# Shaping a minibinder against RecX

The target, regulatory protein RecX from Marinobacter, or possibly one domain of it: MAKSENDQDDDYKARSVALRLLARREHSRLELTRKLLQRQLSKAVIETVLDDYQEQDWLSDERFAEAYARQRIEAGYGMLRITGELSQRGVSENADTLQAMSSQDWCDQAVRLRRKRFGLLDLRGQLEERLRQMRFLQRRGFTHEQINAALDAVEPA

The starting binder, with 65 residues in three helices: MTKPLKRFLKQAKKSGDMSPEFIKALEEYIELREAMKSPEGRKALSEAFKKILAAAGESASDDED

This is the structural model for those sequences.
């Protein structure tokens, strides 16, 4: 009896907490699992609840990945950073938004970030400034090719 | 199957920690889920779920960010 009542309380808590988290934004299944574990809920209860929420389409890794990718692209991040962040949250497949971007699209993204942060001044002969801008773009998750394309971009005066 | 959702609803009514709006939204979702088995029903279910989320978000501002 006490075990049965405790299981019902944990199930209810898991459902309630998961809904409140989903009300704020989409989550991946792994993200919700980790947050529910932090609430001292058992893995068995969590799996049961999240299986049900997936069946109801209340929880969707696909929707999470798409929303996450769109937000991170808009924030100026590159493919390496975004895919790494998705992978750490349990999503190994690329969002449709990421798959739709060409190699040139990512180069253009890096150019836009460089323009906003530094401007597009000619960096020939400016080794220290080129290295400084390179490190910034690298932290934002652009590939070596994308960074070089962005650093070589020059805006006419 | 709506059995887990009906148990959740029963517990929400007993606990009193969910708003009347949440209770109503969950009841409506369960009714739609049982009545609908078509693609048109998926749009209605999605809209009903958004009401559940809106009501759930109002009840606790200090939950995990």
């Amino acid at each position: 009896m006490a075990k049965s009542e405790n299981d019902q309380d944990d199930d209810y808590k898991a459902r309630s907490v998961a809904l409140r988290l989903l009300a704020r934004r989409e989550h991946s299944r792994l993200e919700l699992t980790r947050k529910l574990l932090q609430r001292q809920l058992s893995k068995a209860v969590i799996e049961t609840v999240l299986d049900d929420y997936q069946e109801q389409d209340w929880l969707s890794d696909e929707r999470f990945a798409e929303a996450y990718a769109r937000q991170r692209i808009e924030a100026g991040y590159g493919m390496l950073r975004i895919t790494g962040e998705l992978s750490q949250r349990g999503v190994s497949e690329n969002a449709d938004t990421l798959q739709a971007m060409s190699s040139q699209d990512w180069c253009d993204q890096a150019v836009r970030l460089r323009r906003k942060r530094f401007g597009l001044l000619d960096l020939r002969g400016q080794l220290e400034e080129r290295l400084r801008q390179m490190r910034f773009l690298q932290r934002r998750g652009f590939t070596h090719e994308q960074i070089n394309a962005a650093l070589d971009a020059v805006e006419p005066a | 199957m709506t059995k887990p959702l009906k148990r959740f609803l029963k517990q929400a009514k007993k606990s009193g920690d969910m708003s009347p709006e949440f209770i109503k939204a969950l009841e409506e979702y369960i009714e739609l889920r049982e009545a609908m088995k078509s693609p048109e029903g998926r749009k209605a279910l999605s809209e009903a779920f958004k009401k559940i989320l809106a009501a759930a978000g109002e009840s606790a501002s200090d939950d995990e960010d």

The site is largely helical. At the start, target L19, L22, A23 and W58 offer nonpolar surface, while Y12 and Q56 provide hydrogen-bond partners. Every structure and outcome here comes from computation, with nothing measured.

Replacements are always in the binder, and each design is compared with the parent, the best design so far.

## 1. Positions 8, 18 and 22

We change F to Q at position 8, M to F at 18 and F to L at 22. By the model, this design is far less likely to bind, and it has no reliable pose. The parent's F8 lies against target Y12, R15 and L19, M18 against S16, and F22 against L19. Removing both rings plausibly strips nonpolar cover from target L19.

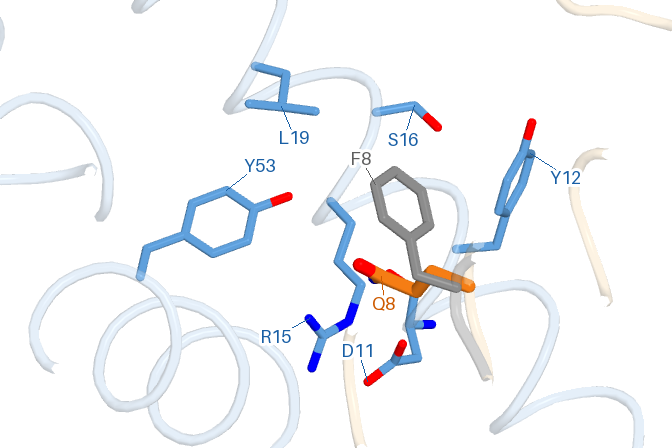
F to Q at position 8, overlaid on the parent's pose near target Y12, R15 and L19, with the old side chain gray, the new orange and target residues blue. Here and below, any dashes link polar atoms that lie close in one sampled model; the description keeps to bonds found in a majority of the models.

## 2. Positions 8, 12 and 29

Next come F to T at position 8, A to F at 12 and Y to T at 29. The predicted effect is strongly negative, with no trustworthy placement. Threonine is probably too short to replace binder Y29, which hydrogen-bonds to target Q56 and W58, or F8, which reaches target L19. The new ring may also crowd target Y12.

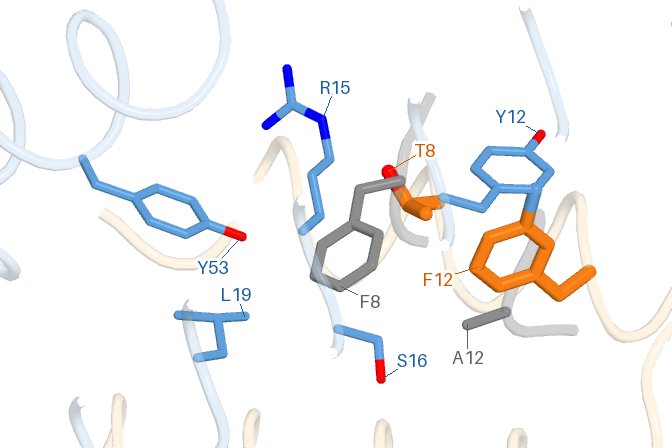
F to T at position 8 and A to F at 12, with target Y12, R15 and L19.

## 3. Positions 4, 18 and 52

P to K at position 4, M to F at 18 and I to Y at 52 give a poorer predicted binder. Binder P4 rests against target D52, whereas lysine sits near target R15, where like charges may repel. The tyrosine loses isoleucine's contact with target L19 and W58. Binder F18 keeps target S16 and adds R20, apparently too little to compensate.

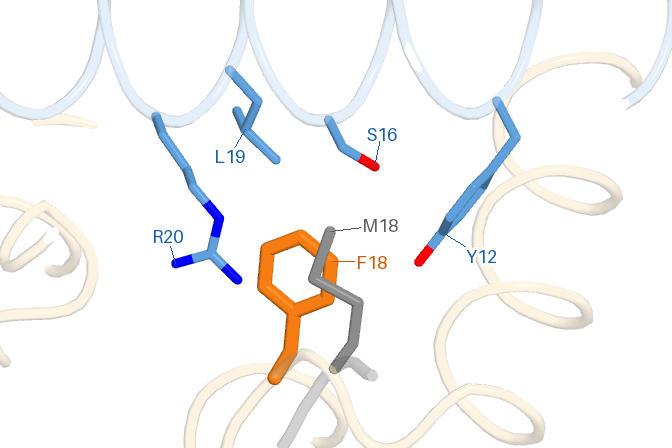
M to F at position 18, with target S16 and R20.

## 4. Positions 12, 33 and 61

A to M at position 12, R to L at 33 and S to E at 61 are expected to reduce affinity sharply. The pose is uncertain, so we reason from the parent. Leucine cannot reproduce binder R33's hydrogen bond to target Q56, and methionine adds bulk against target Y12. Binder S61 bonds to target R24 through backbone, so its replacement is harder to interpret.

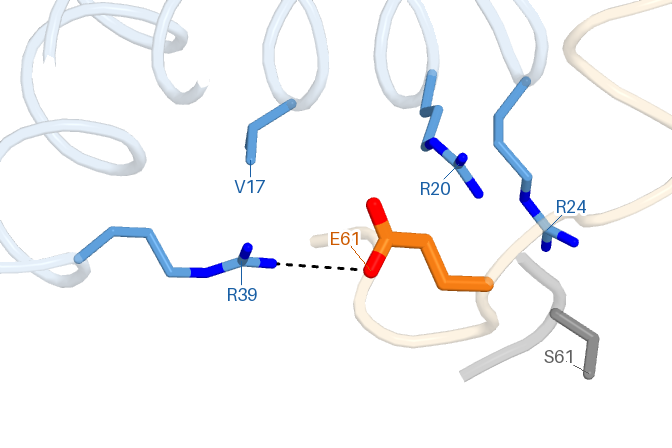
S to E at position 61, with target R20, R24 and R39.

## 5. Positions 49, 53 and 60

In helix 3, we try F to I at position 49, L to W at 53 and A to W at 60. This is computed to be very unfavorable, and no clear complex emerges. The parent's F49 covers target L19 and W58, L53 meets L22 and A23, and A60 grazes R20 and R24. The replacements remain hydrophobic, so shape is the likelier problem.

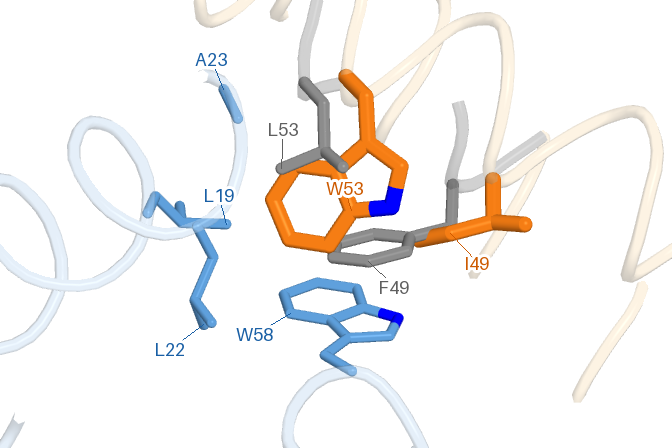
L to W at position 53 and F to I at 49, with target L19, L22, A23 and W58.

## 6. Positions 8, 26 and 63

With F to P at position 8, L to I at 26 and D to L at 63, we get a much poorer predicted binder, without a dependable pose. Proline removes the ring facing target Y12, R15 and L19 and may distort helix 1. Leucine cannot make binder D63's salt bridge with target R39, while binder L26 only brushes target W58.

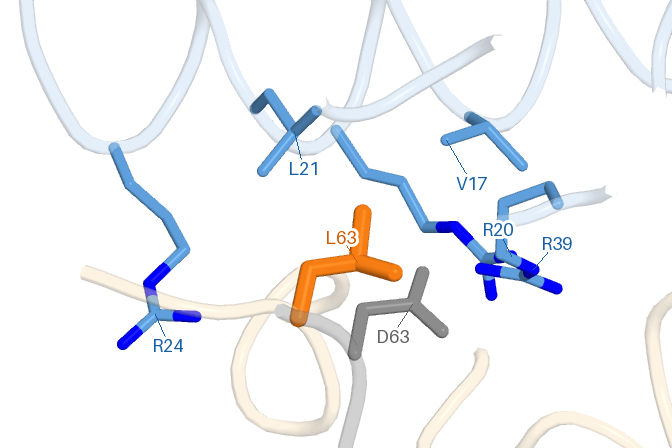
D to L at position 63, with target R24 and R39.

## 7. Positions 26, 29 and 53

Now take L to E at position 26, Y to F at 29 and L to V at 53. Binding becomes far less likely by the model, which cannot place the binder reliably. Phenylalanine lacks the hydroxyl that binder Y29 offers target Q56 and W58. Glutamate may bury a charge near W58, and valine may fall short of target L22 and A23.

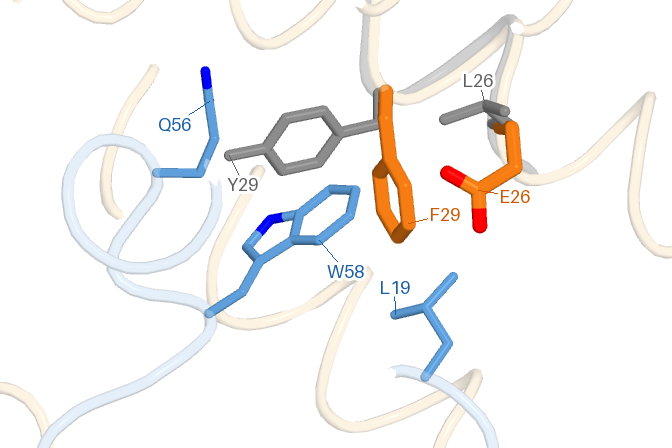
Y to F at position 29 and L to E at 26, overlaid on the parent's pose near target Q56 and W58.

## 8. Positions 8, 22 and 49

F to W at position 8, F to H at 22 and F to V at 49 have a strongly negative predicted effect, leaving the pose unresolved. All these phenylalanines touch target L19 in the parent. Making one larger, one more polar and one smaller probably spoils their shared fit.

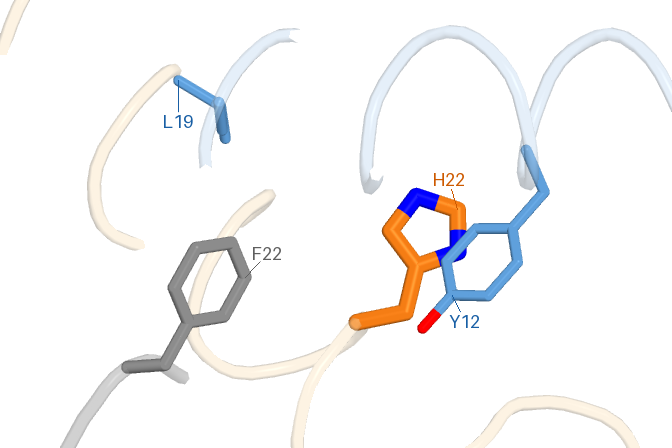
F to H at position 22, overlaid on the parent's pose near target Y12 and L19.

## 9. Positions 12, 56 and 57

A to V at position 12, A to V at 56 and G to Y at 57 are expected to enhance affinity. Binder V12 stays against target Y12, although binder S15 and D17 lose their packing there. Where alanine hardly reached, V56 now sits against target L19, R20 and A23. Binder Y57 lies along target A23 and R24, surface that glycine left mostly bare. Filling these gaps plausibly explains the gain, and this design becomes the parent.

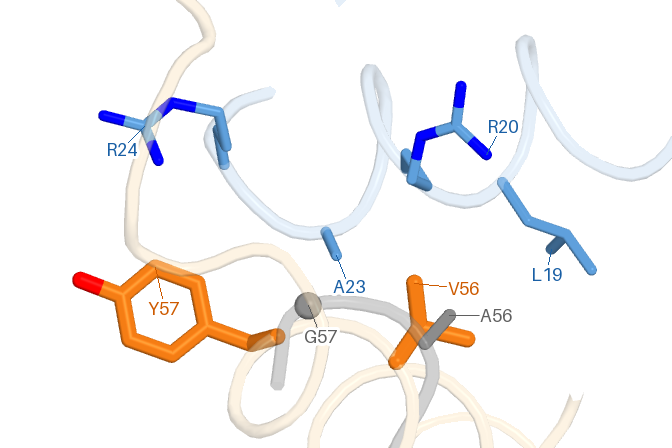
A to V at position 56 and G to Y at 57, with target L19, R20, A23 and R24.

## 10. Positions 33, 60 and 63

R to K at position 33, A to S at 60 and D to E at 63 are computed to be unfavorable. Lysine keeps the charge but loses arginine's hydrogen bond to target Q56. Serine gives up alanine's contact with target R20 and, like the new glutamate, only skims target R24. Even conservative replacements can cost specific contacts.

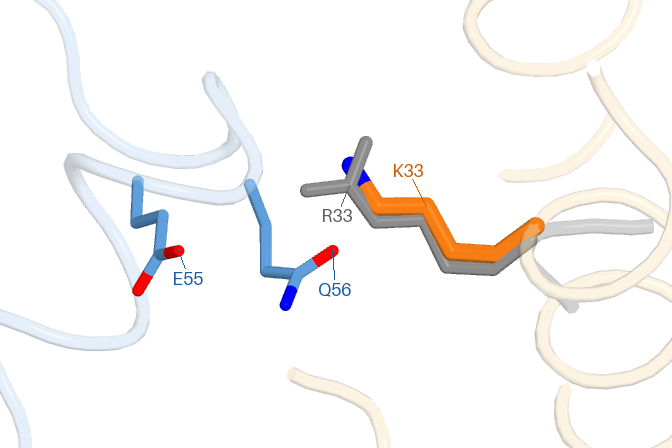
R to K at position 33, with target E55 and Q56.

## 11. Positions 5, 22 and 64

L to E at position 5, F to Q at 22 and E to K at 64 make a far poorer predicted binder, with no credible placement. Binder L5 covers target Q56 and W58, and F22 covers L19, so polar replacements probably suit these spots badly. Lysine could also repel target R24 and R39, though the original contact is faint.

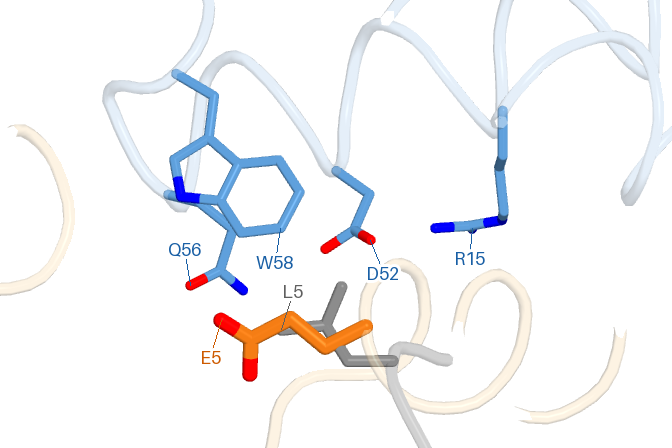
L to E at position 5, overlaid on the parent's pose near target Q56 and W58.

## 12. Positions 12, 26 and 56

For V to E at position 12, L to Y at 26 and V to K at 56, the predicted effect is heavily negative and the pose indeterminate. Charges replace the valines facing target Y12 and target L19, R20 and A23, and R20 may repel the lysine. Tyrosine adds bulk near target W58.

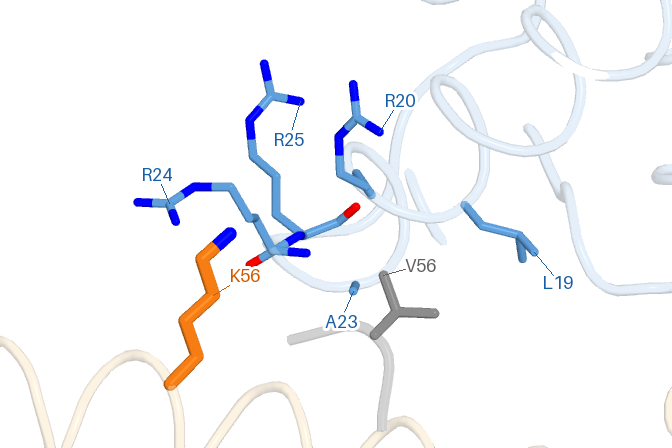
V to K at position 56, overlaid on the parent's pose near target L19, R20 and A23.

## 13. Positions 8, 17 and 61

F to M at position 8, D to Y at 17 and S to A at 61 are expected to reduce affinity greatly. Methionine keeps target R15 but loses Y12 and L19. Binder Y17 leans on target Y12, yet the hydrogen bonds from binder D17 and S15 disappear, suggesting that packing alone does not satisfy that tyrosine. Position 61 has no lasting target contact either way.

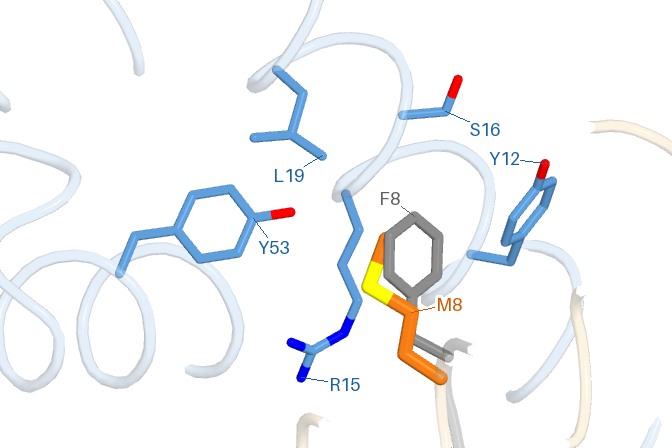
F to M at position 8, with target Y12, R15 and L19.

## 14. Positions 8, 15 and 61

After F to Q at position 8, S to L at 15 and S to G at 61, the model finds binding much less likely. The binder shifts, and its Q8 hydrogen-bonds to target R15 and Y53, leaving Y12 and L19. Binder L15 touches target Y12, but the hydrogen bonds from positions 15 and 17 are gone. A new salt bridge from binder R7 to target D52 apparently cannot make up for this.

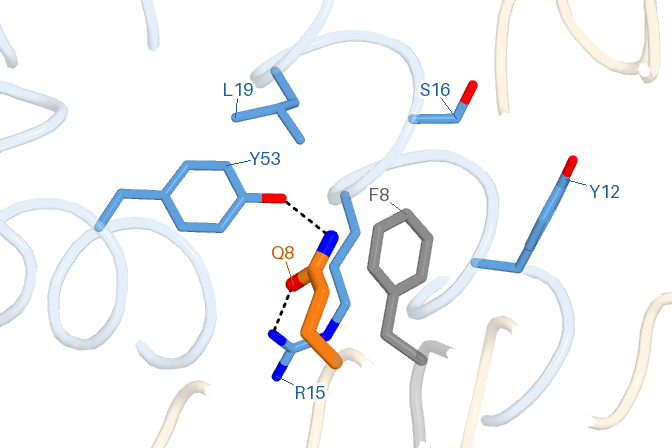
F to Q at position 8, with target Y12, R15, L19 and Y53.

## 15. Positions 29, 53 and 65

Y to L at position 29, L to E at 53 and D to F at 65 are computed to be highly unfavorable. In a shifted pose, binder L29 still touches target W58 but loses the hydrogen bonds to it and Q56. Binder E53 trades target L22 for R24. The previously unengaged position 65 reaches target R25, F64, Y68 and Q71, but this seems a poor exchange for the central contacts.

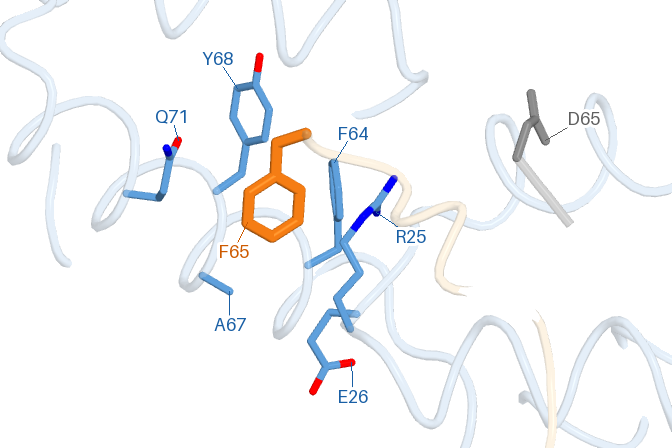
D to F at position 65, with the parent overlaid on the new pose near target R25, F64, Y68 and Q71.

## 16. Positions 33, 53 and 56

R to E at position 33, L to M at 53 and V to L at 56 yield a much poorer predicted binder, whose position is unclear. Glutamate reverses the charge of the residue that hydrogen-bonds to target Q56. The longer nonpolar side chains may fit badly against target L19, L22 and A23.

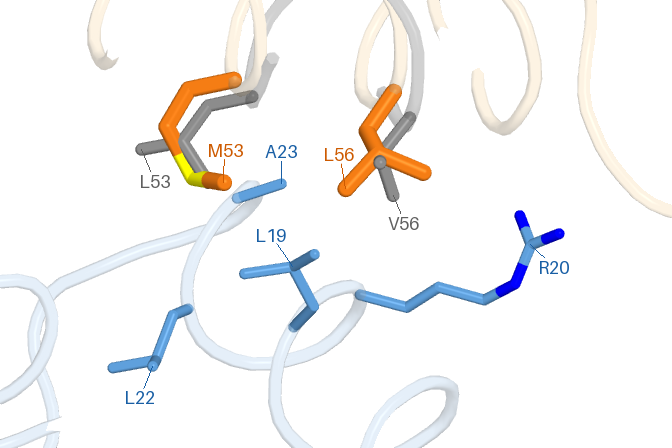
V to L at position 56 and L to M at 53, with target L19, L22 and A23.

## 17. Positions 56, 57 and 63

We try V to A at position 56, Y to G at 57 and D to E at 63, and the predicted effect is negative. The restored small residues make only glancing contact around target L19, R20 and A23, although binder E63 gains packing and a backbone hydrogen bond with target R24. This supports the value of positions 56 and 57 together, without separating them.

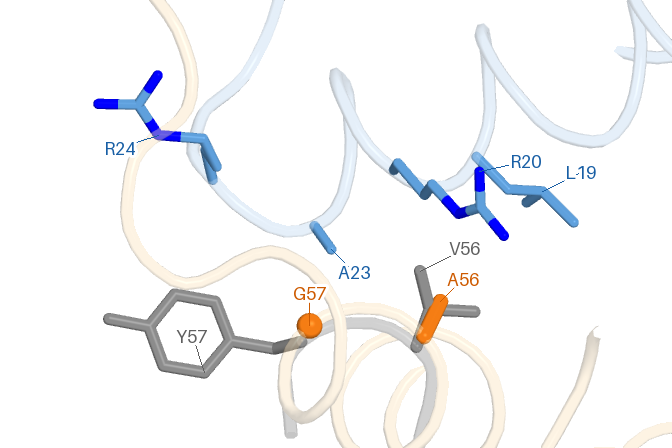
V to A at position 56 and Y to G at 57, with target L19, R20, A23 and R24.

## 18. Positions 8, 41 and 63

F to Y at position 8, G to L at 41 and D to E at 63 give a better predicted binder, which we keep. Binder Y8 holds target Y12 and R15 and exchanges L19 for S16, to which it hydrogen-bonds. Positions 41 and 63 have no persistent target contact before or after. The new hydroxyl is a plausible cause, but it is not tested alone.

Elsewhere, binder R33 and S46 gain hydrogen bonds to the backbone of target E55 and Q56, respectively. Binder Y29 loses its bond to target W58, I52 its packing on W58, and L53 its packing on L22.

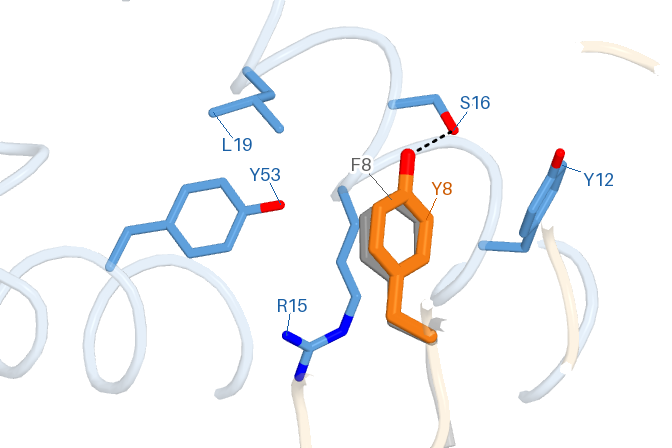
F to Y at position 8, with target Y12, R15 and S16.

## What this target wants

Design 18 is the best overall, a better predicted binder than the start, with a confidently modelled interface. It carries Y8, V12, L41, V56, Y57 and E63.

Its sequence: MTKPLKRYLKQVKKSGDMSPEFIKALEEYIELREAMKSPELRKALSEAFKKILAAVYESASDEED

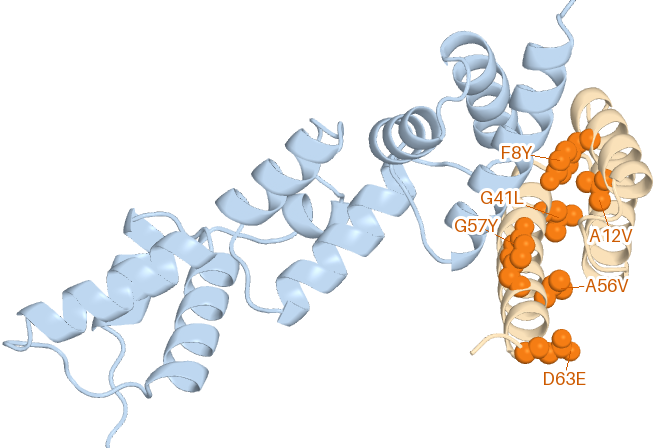
The final complex, with the target pale blue, the binder pale orange and side chains that differ from the start as orange spheres.

Because replacements come in groups, preferences at single positions are inferences. The predictions favor nonpolar cover for target L19 and W58, supplied by binder L5, F22, F49 and L53. Around target Y12 they favor tyrosine at binder position 8, which also bonds to target S16, a compact valine at 12, and hydrogen-bonding S15 and D17.

Near target Q56, they favor the polar groups of binder Y29, R33 and S46. Binder K50, never varied, lies across target L22 and W58 and forms a salt bridge with E26, although it is also close to target R63. Near target R20 and A23, valine at 56 with a ring at 57 fares better than the small originals.

The predictions argue against putting charges on the nonpolar patch, reshaping the phenylalanines at binder positions 22 and 49, or giving up the hydrogen bonds to target Y12 and Q56 for packing alone.